Design review of a nanobody against a Spirosomataceae DUF4296 protein

The target is a DUF4296 domain-containing protein from Spirosomataceae, possibly a single domain of it: MIRQLAIWLCLGLLLMQCTSGGSAELGAEPDNLVDEDKMVDILTETHLSESRIARLAIGSADTSALLFKRLHTQTLKKFDVDTASYSQSFVYYSAHPDKLAKIYEEVVDKLKAIEKEKAAKAGKQKILKPQ

The site is mostly helical, with acidic residues and lysines surrounding a few hydrophobic side chains. The starting binder is a 125-residue nanobody: QVQLQESGGGLVQAGGSLRLSCAASGRSSLLSVMGWFRQAPGKEREFVAAISRSGSSTKYVDSVKGRFTISRDNSKNTVYLEMNSLKPEDTAVYYCGATYDPSAFDYLLEGAGYWGQGTQVTVSS

The predicted pose of the binder on its target:
């Protein structure tokens, strides 16, 4: 779980290369900024997709990568966000470490809460419905 | 962990209005979807309305479209249902439901992990 958040951080840092050295350009808010709450929800669903693929135990890394790319594209489409807006927003938040840290903290907290919620529901179904 | 408390129910004449509130407490700031449901006497619980965490996505059952408005105030972790042009068939116990799972927006009745105790709405003819 946390390694995928680190991968997204590293990708965002690579996109911050400055040919002119203007730090104000890196900190500038893009026109199509994805707000923090929507970023949390996109990242949460992205991680859920990674977890689902891992549970499928697909024997091909190339097949797993293609499936992830498709699911991520569907996630962005669900939130009405194009790839450019998402990438530009990630770069913006990466240039604002306090905002990015808050986003990732909320993603981790939400993933933990979803896991607990699902475990509690599974336990109730096991008790209430004979197998 | 998360507690939901509905309020604002009561007795109202047909054509009247009510505003329901659902206050979320505990670790509620991260709830991805909240919504309203109702259960009339002798009927199953049915979906009424849902709202995303940002407030940008809303969904309503057809029978309430144009009459009911769902909204939320994230500073108070509270969701509202403004009910206008009430009809006797709107009489039910109204429940607040919620989940952390953003993928449950389209199936909140099945996907909700947290429920309130309900508030009675009675619309007299």
């Amino acid at each position: 779980m946390i390694r995928q958040l680190a991968i997204w951080l590293c990708l965002g840092l690579l996109l911050m290369q400055c040919t002119s050295g203007g730090s104000a350009e890196l900190g500038a808010e893009p026109d199509n900024l994805v707000d923090e709450d929507k970023m949390v929800d996109i990242l949460t669903e992205t991680h859920l997709s990674e977890s689902r693929i891992a549970r499928l135990a697909i024997g091909s890394a190339d097949t797993s990568a293609l499936l992830f790319k498709r699911l991520h594209t569907q996630t962005l489409k669900k939130f009405d966000v194009d790839t450019a807006s998402y990438s530009q927003s990630f770069v913006y938040y990466s240039a604002h470490p306090d905002k990015l840290a808050k986003i990732y903290e909320e993603v981790v907290d939400k993933l933990k809460a979803i896991e607990k919620e699902k475990a509690a529901k599974a336990g109730k179904q096991k008790i209430l419905k004979p197998q | 962990q998360v507690q939901l408390q509905e309020s604002g129910g009561g007795l109202v004449q047909a054509g009247g209005s009510l505003r329901l509130s659902c206050a979320a407490s505990g670790r509620s700031s991260l709830l991805s979807v909240m919504g309203w449901f109702r259960q009339a006497p002798g009927k199953e619980r049915e979906f009424v309305a849902a709202i995303s965490r940002s407030g940008s996505s809303t969904k309503y059952v057809d029978s309430v479209k144009g009459r009911f408005t769902i909204s939320r105030d994230n500073s108070k972790n509270t969701v509202y249902l403004e009910m206008n042009s009430l009809k006797p068939e709107d009489t039910a116990v109204y429940y607040c439901g919620a989940t952390y799972d953003p993928s449950a927006f389209d199936y909140l009745l099945e996907g909700a992990g947290y429920w309130g105790q309900g508030t009675q709405v009675t619309v007299s003819s």

Numbering runs sequentially along each chain, not by an antibody scheme. Every structure and binding outcome here is a computational prediction, not a measurement.

Round 1 makes Y107N in the binder's CDR3, where Tyr107 has no lasting contact with the target. With this substitution, predicted binding goes up, and the variant becomes the current lead. Asn107 makes no lasting contact either, but binder Ser56 gains a hydrogen bond to target Lys38, so the benefit is probably indirect.

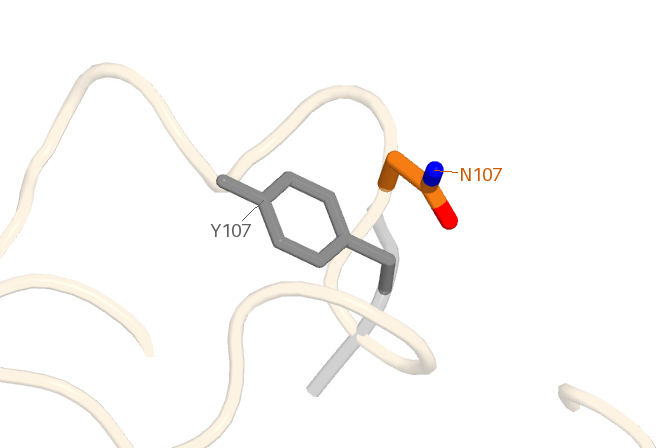
Y107N, with no target residue near enough to draw; close-ups show old side chains in gray, new ones in orange and target residues in blue. The close-ups each come from a single predicted structure, whose polar contacts are dashed; the text follows the consensus of the predictions, so the two can differ.

Round 2 tries V33I in CDR1, where Val33 does not engage the target. The modelled complex shows essentially unchanged binding, and the current lead stays. Ile33 is also out of contact, so its extra carbon seems to have nothing to act on.

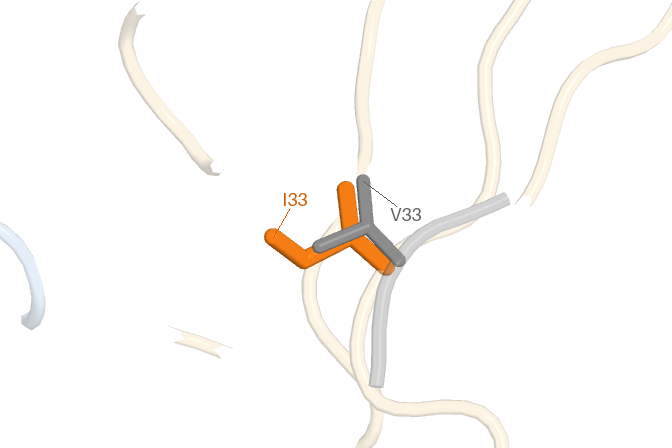
V33I, with no target residue close enough to show.

Round 3 makes D101N+G113V in CDR3. Binder Asp101 rests against target Ile114 and forms a salt bridge with Lys118, while the backbone of binder Gly113 hydrogen-bonds to target Glu117. This form is predicted to perform far worse than the current lead and is dropped. No reliable bound arrangement emerges. Lost charge or crowding at the glycine could each be responsible.

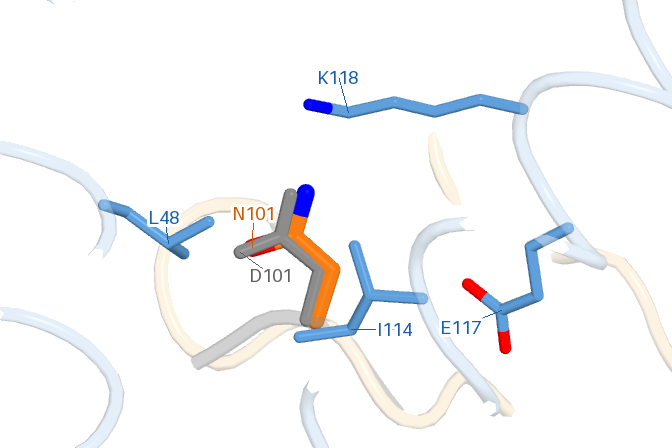
D101N, with target Leu48, Ile114, Glu117 and Lys118.

Round 4 combines D106L+G111A+G113M in CDR3. Binder Asp106 grazes target Lys78, binder Gly111 grazes target Glu117 and Lys121, and binder Gly113 makes its backbone bond. The target is expected to find this variant a looser partner, and it is set aside. The nanobody sits differently, with its Leu106 on target Ala65, its Met113 on target Phe90 and Ser94, and its Ala111 free. The added hydrophobic groups may favor another surface at the expense of the original fit.

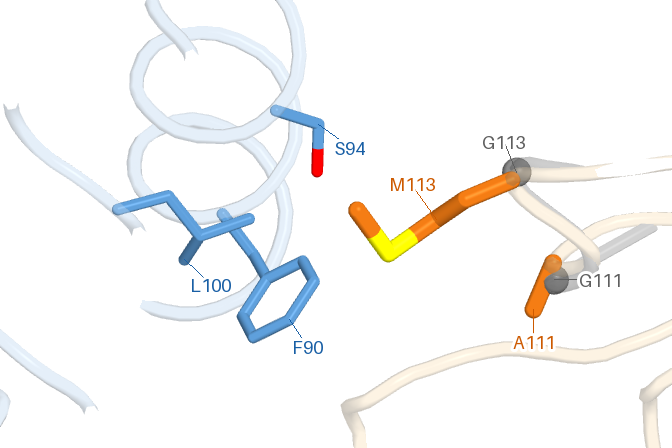
G113M+G111A near target Phe90, Ser94 and Leu100, with the old binder laid onto the new pose.

Round 5 tests R53G+D101L. Arg53 in CDR2 forms salt bridges with target Asp37 and Glu106, close to the like charge of target Lys110, while binder Asp101 pairs with target Lys118. In the model, the binder may well hold the target far less avidly, so the current lead stands. It finds no dependable pose, plausibly because two loops lose their charge pairs at once.

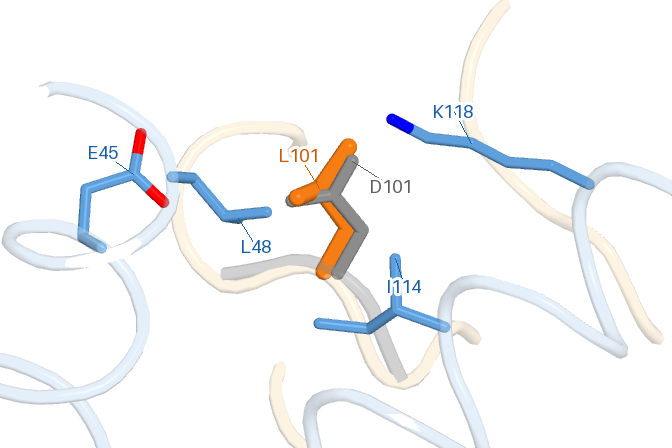
D101L, with target Glu45, Leu48, Ile114 and Lys118.

Round 6 makes R53Y+T99S, changing the same arginine and CDR3's Thr99, which hydrogen-bonds to target Glu117. Computed binding goes down, and neither substitution is kept. Binder Ser99 preserves that bond, and binder Tyr53 lies against target Asp37 and Asp41. The binder gains contacts from Ser54 to target Asp41 and from Pro102 to target Leu48, but loses hydrogen bonds to target Lys110 and Lys38. The missing salt bridges are a likely cost, though they are not tested alone.

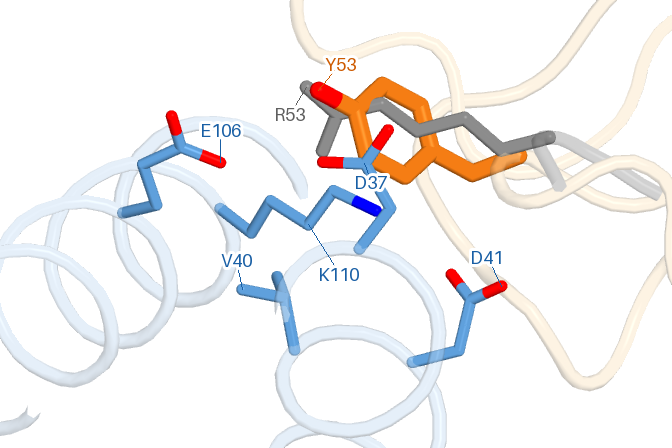
R53Y, with target Asp37, Val40, Asp41, Glu106 and Lys110.

Round 7 introduces L30R in CDR1. Leu30 leans on target Asp109 and Lys110, with a backbone hydrogen bond to the latter. The complex shows improved predicted binding and becomes the current lead. Binder Arg30 keeps that bond, touches target Val40, bonds to the backbone of Asp37 and forms salt bridges with Asp37, Asp41 and Glu106. Binder Arg53 trades target Glu106 for Asp41. A long, positive side chain appears to suit this acidic cluster.

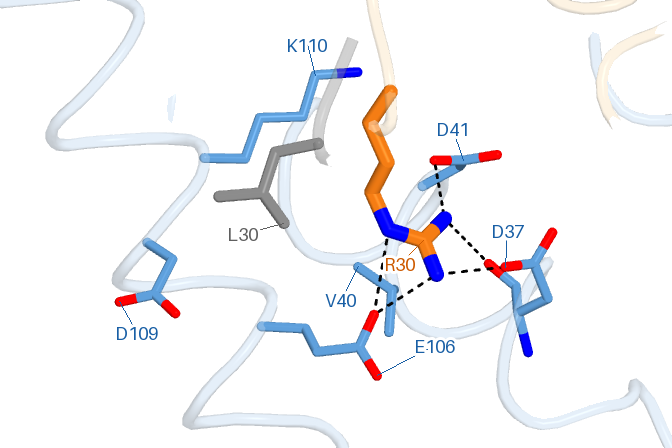
L30R, with target Asp37, Val40, Asp41, Glu106, Asp109 and Lys110.

Round 8 tries A98L at the base of CDR3, where Ala98 only brushes target Glu117. The modelled variant performs far worse than the current lead and is discarded. It cannot be placed with confidence, perhaps because the larger side chain disturbs the loop's shape.

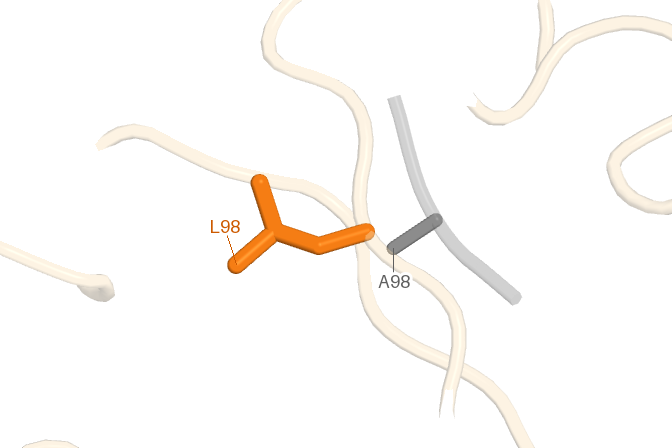
A98L, with no target residue within drawing range.

Round 9 makes S52N+S54G in CDR2. Ser52 has no stable target contact, and Ser54 rests on target Phe79. The target is predicted to find this binder a tighter partner, making it the current lead. Binder Asn52 just reaches target Lys78, and binder Gly54 only skims target Phe79. These faint contacts do not explain the gain.

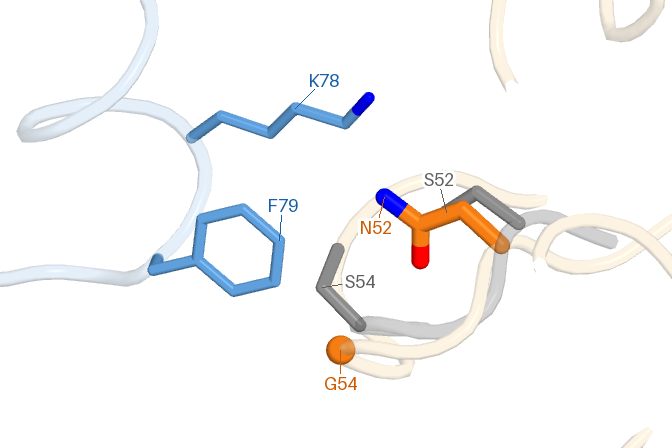
S52N+S54G, with target Lys78 and Phe79.

Round 10 combines R30L+V33I+G113A. In the binder, Arg30 now pairs with target Asp37 and Asp41, Val33 is out of contact, and Gly113 bonds to target Glu117. By prediction, the variant may well bind much as before, and the current lead is retained. Binder Leu30 lies on target Glu106 and Lys110, binder Ile33 stays free, and binder Ala113 touches target Glu117 without the backbone bond. Binder Arg53 gains contacts with target Asp37 while binder Asp101 loses its salt bridge, so gains and losses may cancel.

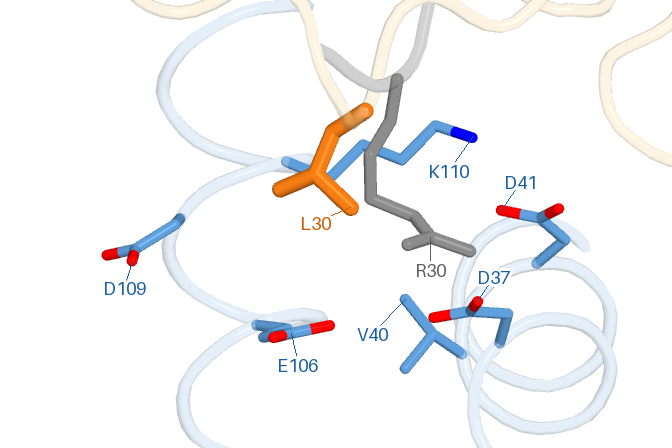
R30L, with target Asp37, Val40, Asp41, Glu106, Asp109 and Lys110.

Round 11 makes R30L+V33I+G54S, starting from the same CDR1 contacts and the light touch of binder Gly54 on target Phe79. Predicted binding goes up, and this becomes the current lead. Binder Leu30 meets target Asp109 and Lys110, and binder Ile33 remains free. The binder's Ser54 and Ser56 both settle on target Phe79, and its Arg53 on target Asp37. Comparison with round 10 suggests that restoring Ser54, keeping Gly113, or both help the binder, and that its Arg30 is dispensable here.

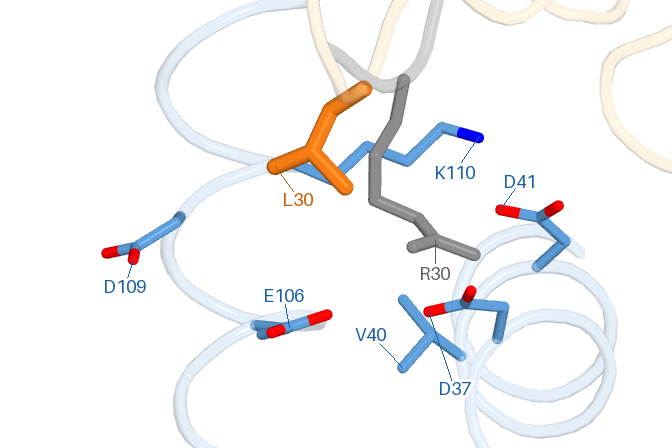
R30L beside target Asp37, Val40, Asp41, Glu106, Asp109 and Lys110.

Round 12 tests Y100F+G113E in CDR3. Binder Tyr100 covers target Ala113, Ile114 and Glu117, and both replaced residues bond to that glutamate through the backbone. The modelled complex shows severely impaired binding and is not kept. The pose changes, with binder Phe100 at target His47 and Tyr104, and binder Glu113 on target Phe90 and Leu100. Repulsion from target Glu117 is a plausible cause, although the lost hydroxyl may also matter.

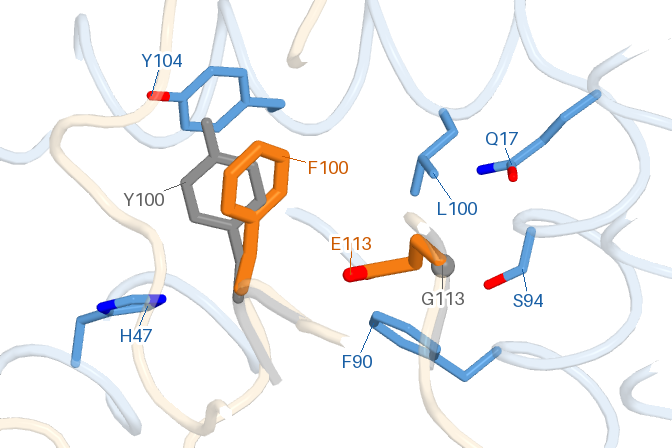
Y100F+G113E near target Gln17, His47, Phe90, Ser94, Leu100 and Tyr104, with the old binder laid onto the new pose.

Round 13 makes N52Y+A98D. Binder Asn52 lightly touches target Lys78 and Phe79, and binder Ala98 brushes target Glu117. This form is computed to perform far worse than the current lead and is dropped. No trustworthy pose results. Bulk in CDR2, or a larger, charged group at the base of CDR3, could be the reason.

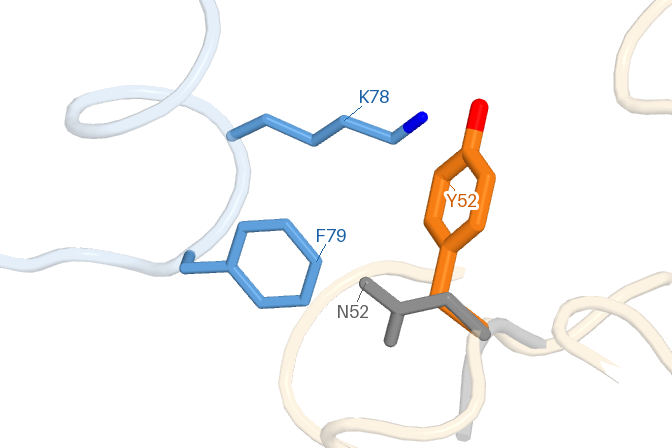
N52Y near target Lys78 and Phe79, with the variant laid onto the earlier design's pose.

Round 14 tries E110D in CDR3, where Glu110 just reaches target Lys121. The target is expected to find this an essentially unchanged partner, so the current lead stays. Binder Asp110 makes a backbone hydrogen bond to that lysine, but the contact apparently adds little.

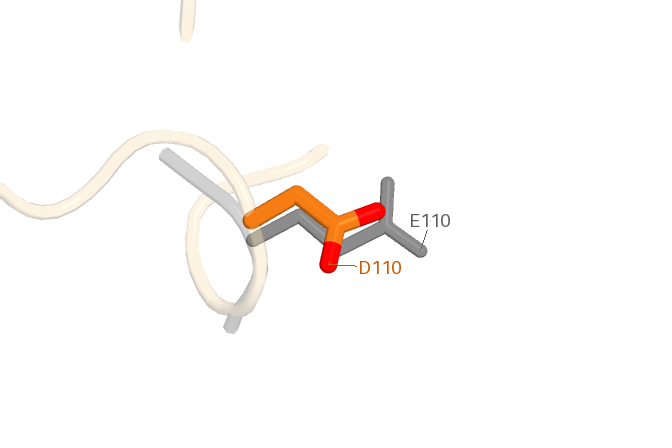
E110D, with no target residue near enough to appear.

Round 15 combines D101S+L109P+G113F in CDR3. Binder Asp101 contacts target Ile114 and Lys118, binder Leu109 has no regular partner, and binder Gly113 bonds to target Glu117. As modelled, the variant may well bind far less avidly, and it is rejected. Its placement is uncertain, and lost charge, a proline-constrained backbone and added bulk are all possible causes.

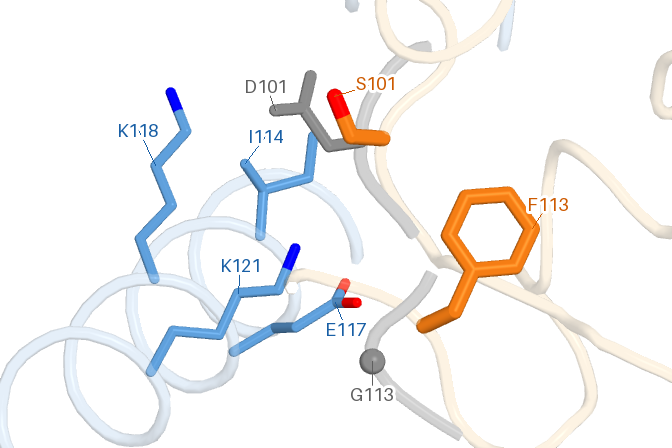
D101S+G113F near target Ile114, Glu117, Lys118 and Lys121, with the variant laid onto the earlier design's pose.

The best design comes from round 11 and differs from the start by V33I+S52N+Y107N. Its predicted binding is far better than the start's, with moderate confidence in the interface. Its sequence is: QVQLQESGGGLVQAGGSLRLSCAASGRSSLLSIMGWFRQAPGKEREFVAAINRSGSSTKYVDSVKGRFTISRDNSKNTVYLEMNSLKPEDTAVYYCGATYDPSAFDNLLEGAGYWGQGTQVTVSS

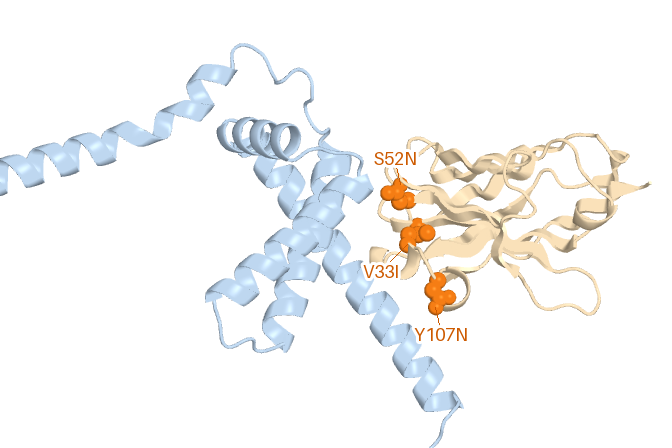
The final complex, with the target pale blue, the binder pale orange and the side chains that differ from the start as orange spheres.

The predictions favor a binder whose CDR3 surrounds target Glu117, using its own Thr99, Tyr100, Gly113 and Tyr114, with an acidic binder Asp101 beside target Lys118 and binder Pro102 on target Glu45 and Leu48. In CDR2, they favor a positive Arg53 facing target Asp37 and Asp41, and small polar residues at binder positions 54, 56 and 57 along target Lys78 and Phe79. In CDR1, Ser32 hydrogen-bonds to target Lys110, and binder position 30 accepts leucine or arginine. Asparagine is preferred to tyrosine at binder position 107, despite making no lasting contact.

The predictions argue against enlarging binder Ala98, going beyond alanine at binder position 113, or removing the charge of binder Arg53 or Asp101. Of these changes, only A98L is tested alone, so the other cautions are inferred from combined substitutions.